# Tuning a nanobody against molybdopterin-guanine dinucleotide biosynthesis protein A

A tryptophan on a loop near the start of the target chain was the landmark of this binding site, with isoleucines and a proline on one side and an arginine on the other. The target was molybdopterin-guanine dinucleotide biosynthesis protein A from Nitrosomonadales, possibly a single domain of it, and the binder was a 120-residue nanobody. All structures and effects below were computed rather than measured, and real binding may differ.

Target sequence: MRATTNTEQNQAAGIIPWRVLKVNALPVFQLSVQFIDGTEGIVDMAAFLRRDCGIFESLRDAGMFSTAHIENGAVTWENGLDLAPDRMYDELQNAEVYVVR

Starting nanobody: QVQLQESGGGLVQPGGSLRLSCAASGSTVTDYHMGWYRQAPGKQREQVATISSRGRTYYADSVKGRFTISRDNAKNTVYLQMNSLKPEDTAVYYCNAERYGPVGGYQESWGQGTQVTVSS

Predicted structure:
């Protein structure tokens, strides 16, 4: 969690644009994300999760999927999985929806 | 776990140049987002430059056009070329490595820092 105050040694977001600031889990395995530079978009994981997705199979459980939150500038789930934020950022520069394959 | 060792700091006059090195061991630099941070006395640590695992580079506005981050995969080393140095660049410079991944989660390592002093 990030905070900025005049009396604390908290720091505003850095120069790396791919830091995710906010995430919300949405129905049908989608994520609404906002990056520190203001970029926003949807990450659609439905097709990816329907196929053989290895370690990500646990996210097919809607309860686990809904645990999505931000740790260290990346979308992270309670079971420790995360998504690389730099790839997500690149995809969302050219589209409003990143369909994970 | 990757371990990082900085070198190349020193005293330099304004307008001068320095090249910082960050030698990595224990893991390959291309598995990480590698970056340089700096901290002046009494100030918060700030990001200076980053090279992503995929090779993209990002710079703080205050150093853009003057500093260049690069990576030598054969030497497992990341560099920061600092040109047109100003007194405001005086700080301890730290190398940072971070990575995300489904296996093992987030990992971060820091070097111990190297002092850069820009003074007449």
């Amino acid at each position: 969690m990030r905070a900025t105050t005049n009396t604390e040694q908290n720091q505003a977001a850095g120069i790396i644009p791919w830091r995710v600031l906010k995430v919300n889990a949405l129905p049908v395995f989608q994520l609404s994300v906002q990056f520190i530079d203001g970029t926003e978009g949807i990450v659609d994981m439905a097709a990816f999760l329907r196929r053989d997705c290895g370690i990500f199979e646990s996210l097919r459980d809607a309860g686990m999927f809904s645990t999505a939150h931000i740790e260290n500038g990346a979308v992270t789930w309670e079971n420790g999985l995360d998504l690389a934020p730099d790839r997500m950022y690149d995809e969302l520069q050219n589209a409003e929806v990143y369909v994970v394959r | 776990q990757v371990q990082l060792q900085e070198s190349g700091g020193g005293l330099v006059q304004p307008g001068g140049s320095l090249r910082l090195s960050c030698a990595a061991s224990g893991s390959t630099v291309t598995d990480y987002h590698m970056g340089w941070y700096r901290q002046a006395p009494g100030k918060q640590r700030e990001q200076v430059a980053t090279i992503s695992s995929r090779g993209r580079t990002y710079y703080a506005d205050s150093v853009k056009g003057r500093f260049t981050i690069s990576r030598d995969n054969a030497k497992n080393t990341v560099y920061l070329q600092m040109n047109s140095l100003k007194p405001e660049d005086t700080a301890v410079y730290y190398c940072n490595a971070e990575r995300y991944g489904p296996v093992g989660g987030y990992q971060e390592s820091w070097g111990q820092g190297t002092q850069v002093t820009v003074s007449s």

Residues are numbered sequentially along each chain, without an antibody numbering scheme. In the starting model, the nanobody's H33, T50, S52 and Y58 gathered around that tryptophan, the target's W18. The third binding loop, CDR3, reached across to the target's R19, N72 and D82, while CDR2 faced a helix carrying D86, R87 and D90. Each variant was compared with its parent, the best design up to that point.

## G to P at position 105

Replacing G with P at position 105 of CDR3 weakened the modelled interaction. The glycine had only grazed the target's G80 and D82, and the proline variant could not be placed on the target with confidence. Glycine allows backbone angles that proline forbids, so the loop may have needed that freedom here. The parent was kept.

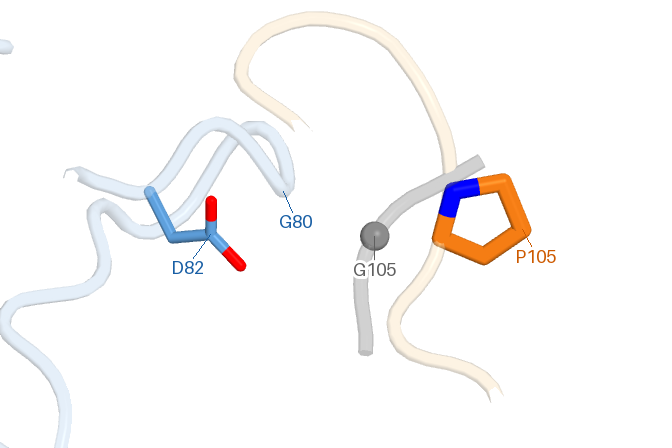
G to P at position 105, overlaid on the parent's pose near target G80 and D82, with the old side chain in gray, the new one in orange and target residues in blue. The close-ups each come from a single predicted structure, whose polar contacts are dashed; some don't hold up in repeat predictions, and the text doesn't count them.

## P to G at position 102

The reverse exchange nearby, P to G at position 102, was predicted to be advantageous. The proline had rested against the target's I55 and F56, whereas the glycine made no lasting contact. The contacts therefore do not explain the gain, although a more flexible CDR3 may have seated its other residues more comfortably. This variant became the parent.

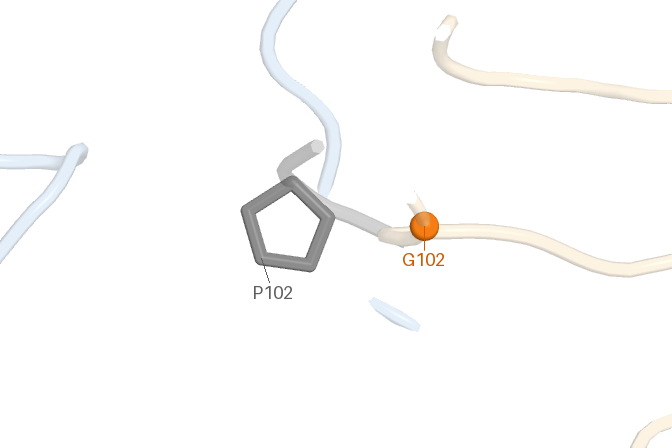
P to G at position 102, with the old binder overlaid on the new pose and no target residue near enough to draw.

## Y to W at position 59

Y to W at position 59, in CDR2, left the modelled interaction essentially unchanged. Both rings merely brushed the target's I15. A larger aromatic group helps when there is a surface for it to cover, and this peripheral position apparently offered little. The tyrosine stayed.

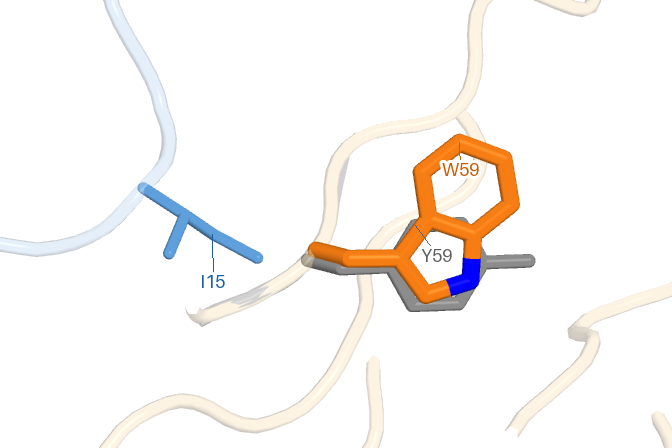
Y to W at position 59, beside target I15.

## S to R at position 53

The modelled interaction became weaker with S to R at position 53 of CDR2. The serine had been only just in reach of the target's D86, and the arginine formed a salt bridge with it. That looks favorable, but charged groups must shed water to pair, and a long side chain loses freedom when pinned down. Those costs may have exceeded the benefit, and the substitution was dropped.

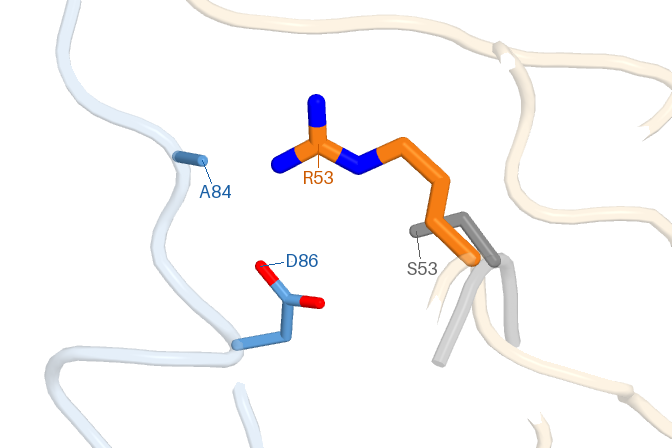
S to R at position 53, with target A84 and D86.

## Y to N at position 106

Y to N at position 106, in CDR3, was predicted to be severely damaging. The tyrosine had lain against the target's N72, and with asparagine in its place no reliable pose emerged. The small polar amide presumably could not replace the broad surface of the ring. The parent remained as it was.

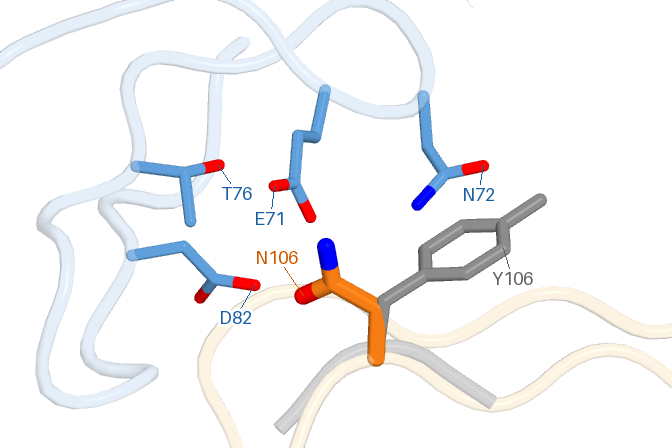
Y to N at position 106, overlaid on the parent's pose among target E71, N72, T76 and D82.

## H to P at position 33

In CDR1, H to P at position 33 strengthened the modelled interaction. Proline packed against the same target residues as histidine had, W18 and D86, but the contacts around it shifted. The nanobody's T50 reached the target's I15, S52 gained a hydrogen bond to D90, and the backbone of S53 gained one to D86. The nanobody's R54 gave up a salt bridge with D90.

A compact, nonpolar ring suits the face of a tryptophan, and it may have allowed neighboring CDR2 to settle closer to the target helix. The substitution was carried forward alongside G102.

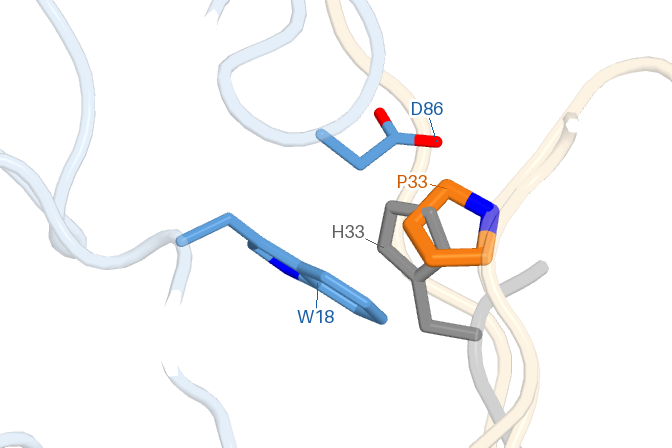
H to P at position 33, against target W18 and D86.

## Y to R at position 100

With Y to R at position 100, the modelled interaction grew much weaker. This CDR3 tyrosine had hydrogen-bonded to the target's R19 and to the backbone of N72, while packing against A74 and the stretch from D82 to P85. Arginine kept the N72 bond and much of the packing, but it put a positive charge next to R19, which had been a hydrogen-bond partner.

The nanobody's G102 picked up backbone hydrogen bonds to the target's D82, while Y106 lost its own, and T50 and R54 lost packing on I15 and D90, respectively. Repulsion from R19 and the missing ring probably both contributed. Y100 was retained.

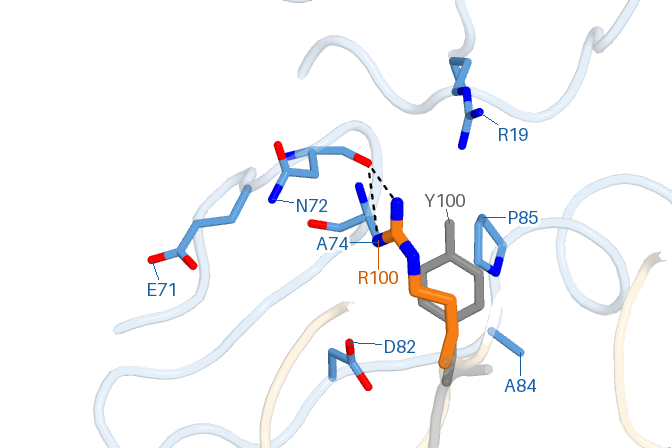
Y to R at position 100, surrounded by target R19, N72, A74, D82, A84 and P85.

## Y to A at position 58

The substitution Y to A at position 58, in CDR2, was predicted to be advantageous. The tyrosine had packed against the target's P17 and W18, whereas alanine only skimmed I15 and P17. Elsewhere, the nanobody's S52 came to rest on the target's D86, and R56 on Y89.

The ring may have been propping CDR2 away from the helix, so that giving up local contact allowed a better overall fit. This variant, now carrying P33, A58 and G102, became the parent.

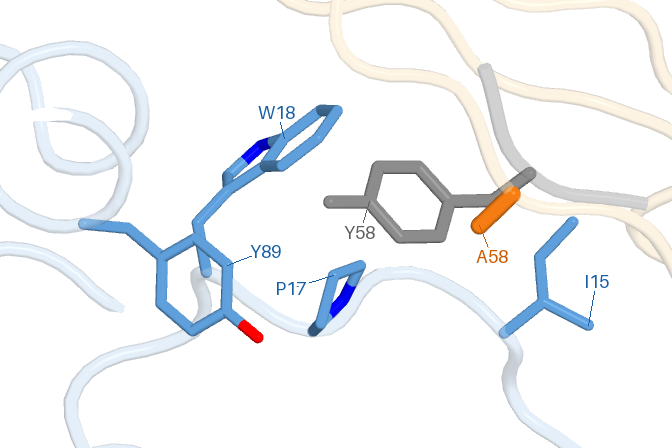
Y to A at position 58, near target I15, P17, W18 and Y89.

## A to F at position 58

A to F at the same position made the modelled interaction weaker. Phenylalanine packed against the target's I15, P17 and W18, but the nanobody's R56 lost its contact with Y89. Both aromatic residues thus fared worse than alanine, and both lacked that contact. Since phenylalanine has no hydroxyl, the bulk of the ring was the likelier problem. A58 stayed.

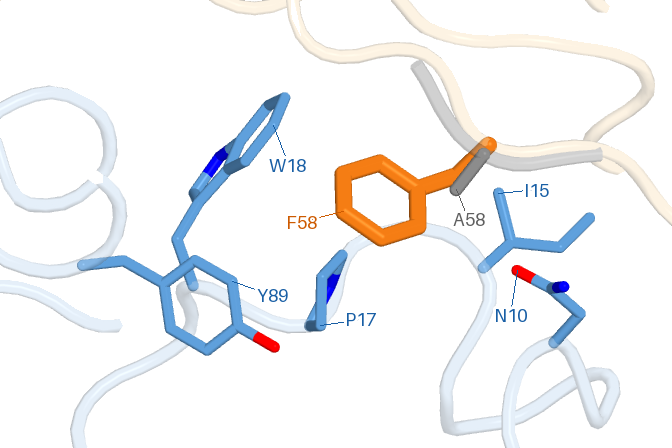
A to F at position 58, with target N10, I15, P17, W18 and Y89.

## R to K at position 54

R to K at position 54, in CDR2, was predicted to be tolerated, with no clear gain or loss. The arginine had packed against the target's R87 and D90 and formed a salt bridge with E91, despite the like charge of R87 close by. Lysine remained against R87 but lost the other contacts, which suggests that the E91 bridge contributed little on balance. The parent was not replaced.

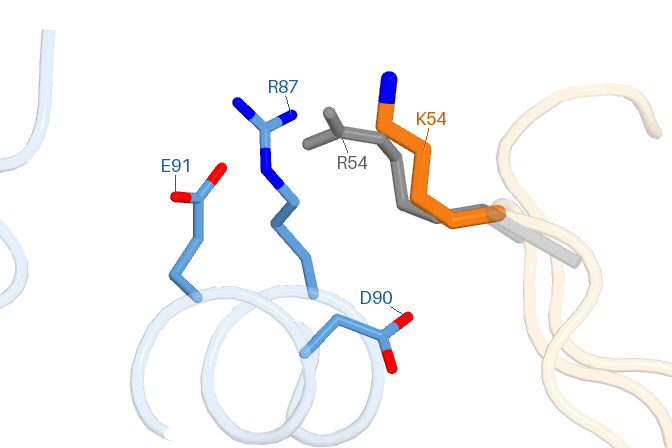
R to K at position 54, facing target R87, D90 and E91.

## R to Y at position 54

Exchanging R for Y at position 54 weakened the modelled interaction. Tyrosine packed on the target's R87 and D90 and replaced the charge repulsion with a hydrogen bond to R87, while the E91 salt bridge disappeared. Lysine had lost that bridge without penalty, so its absence alone was an unlikely cause. A flexible, positive side chain may simply have suited this largely acidic helix better than a rigid ring. R54 was kept.

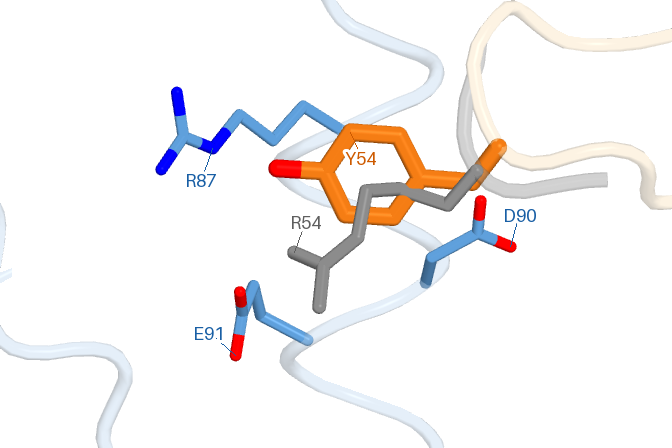
R to Y at position 54, facing target R87, D90 and E91.

## Y to N at position 106 in the newer parent

Made in the parent carrying P33 and A58, Y to N at position 106 was again predicted to be highly damaging. This time there was a pose to inspect. Asparagine kept the backbone hydrogen bond to the target's D82 and traded packing on N72 for a hydrogen bond.

The nanobody's G101 gained a backbone-to-backbone bond with the target's D82, as did G104 and G105 with G80. However, Y100 lost its hydrogen bonds to R19 and the N72 backbone. The ring at 106 may have helped hold CDR3 in the shape that Y100 needed. The variant was discarded.

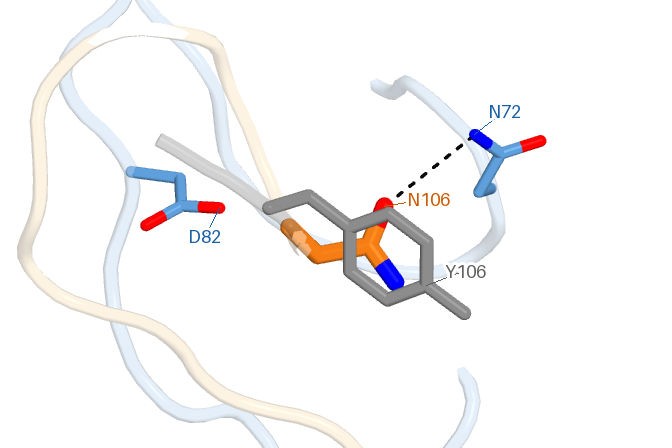
Y to N at position 106, next to target N72 and D82.

## Y to G at position 100

Y to G at position 100 sharply weakened the modelled interaction, and no trustworthy pose was found. Glycine had no side chain to bond with the target's R19 and N72 or to cover A74 and D82 through P85. Because it added no charge, the result suggested that losing the tyrosine was costly even without repulsion. The parent stood.

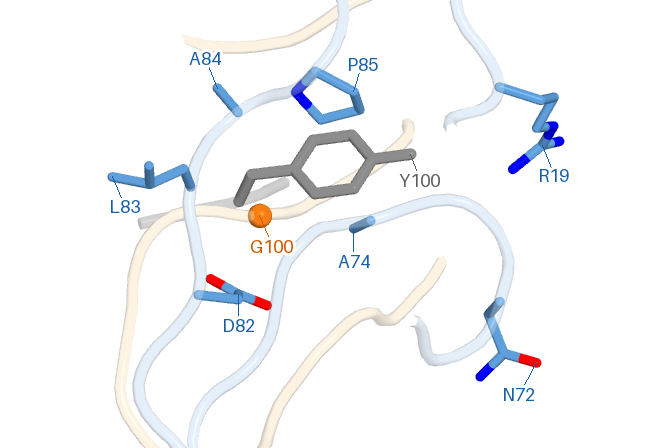
Y to G at position 100, with target R19, N72, A74 and D82 through P85.

## Y to K at position 100

The prediction for Y to K at position 100 was also heavily damaging, and the pose was again too uncertain to interpret. Lysine lacked the tyrosine's flat surface and would probably have brought a positive charge toward the target's R19. What arginine, glycine and lysine all failed to supply was a neutral ring with a hydrogen-bonding tip. Y100 stayed in place.

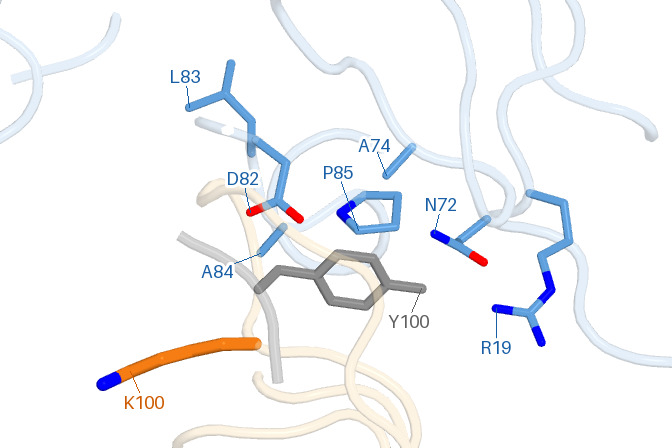
Y to K at position 100, overlaid on the parent's pose among target R19, N72, A74 and D82 through P85.

## S to R at position 53 in the newer parent

In the newer parent, S to R at position 53 made the modelled interaction far weaker. By now the serine hydrogen-bonded to the target's D86 through both its backbone and its side chain. Arginine kept the backbone bond and formed a salt bridge, but the nanobody's T50 lost its packing on I15.

The penalty was larger than before, plausibly because arginine now displaced a well-seated serine and had less room. The substitution was rejected.

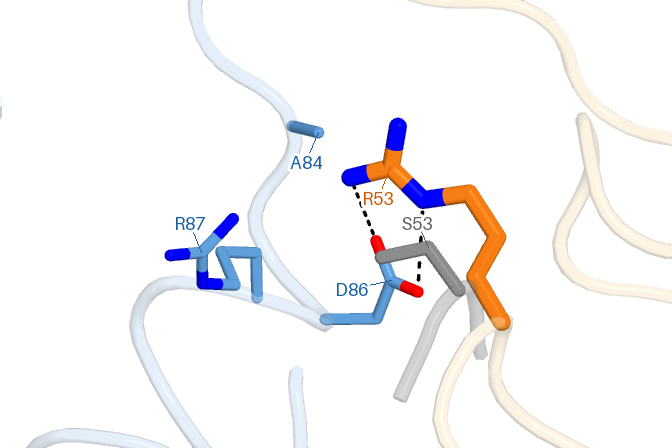
S to R at position 53, with target A84, D86 and R87.

## G to F at position 101

G to F at position 101, in CDR3, was predicted to be strongly damaging. Phenylalanine preserved the glycine's backbone hydrogen bond to the target's D82 and added packing against F56, L83 and A84. Next door, however, the nanobody's Y100 lost its bond to the N72 backbone. The new ring may have pushed that tyrosine out of position or strained a turn that needed glycine. G101 was kept.

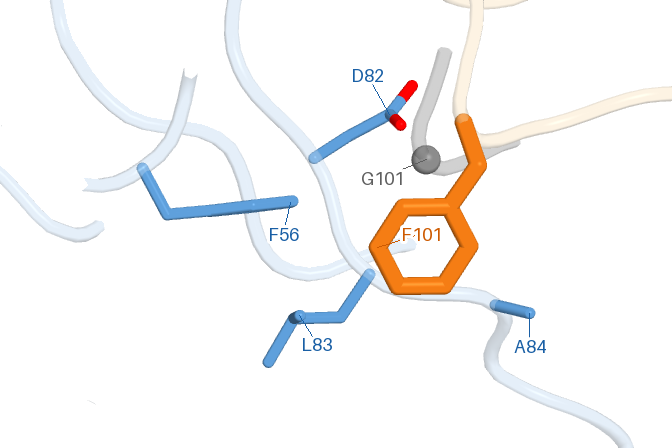
G to F at position 101, against target F56, D82, L83 and A84.

## The resulting design

The best design combined P to G at position 102, H to P at position 33 and Y to A at position 58. Its modelled interaction was far stronger than that of the starting nanobody, and its interface was predicted with confidence.

Final nanobody: QVQLQESGGGLVQPGGSLRLSCAASGSTVTDYPMGWYRQAPGKQREQVATISSRGRTAYADSVKGRFTISRDNAKNTVYLQMNSLKPEDTAVYYCNAERYGGVGGYQESWGQGTQVTVSS

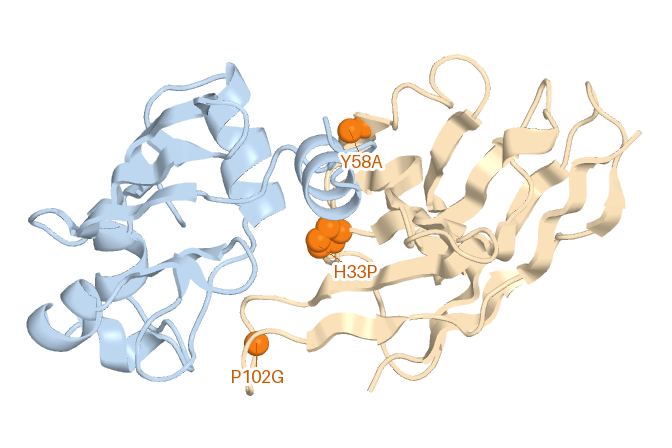
The whole final complex, with the target in pale blue, the nanobody in pale orange and the side chains that differ from the start as orange spheres.

## What this target wants from a binder

In CDR3, the predictions favored tyrosine at position 100, bonding to the target's R19 and N72 and covering A74 and D82 through P85. They also favored tyrosine at 106 against N72, and glycines at 101, 102 and 105. The nanobody's E98 paired with the target's R19 and V103 rested on I55, although neither was varied.

Around the target's W18, the predictions favored compact residues: proline at 33 and alanine at 58, alongside the unchanged T50 and S52, with framework Q47 holding I15 and I16. Along the target helix, they favored serine at 53 for D86 and either arginine or lysine at 54, while the untested R56 met Y89, D90 and Q93. Position 59 accepted either tyrosine or tryptophan.

The predictions argued against shrinking the tyrosines at 100 and 106, placing positive charge at 100 or arginine at 53, stiffening CDR3 with proline at 102 or 105, and putting aromatic rings at 54, 58 or 101. An added salt bridge or packing contact often came with a weaker predicted interaction, so each substitution had to be judged by its effect on the whole interface.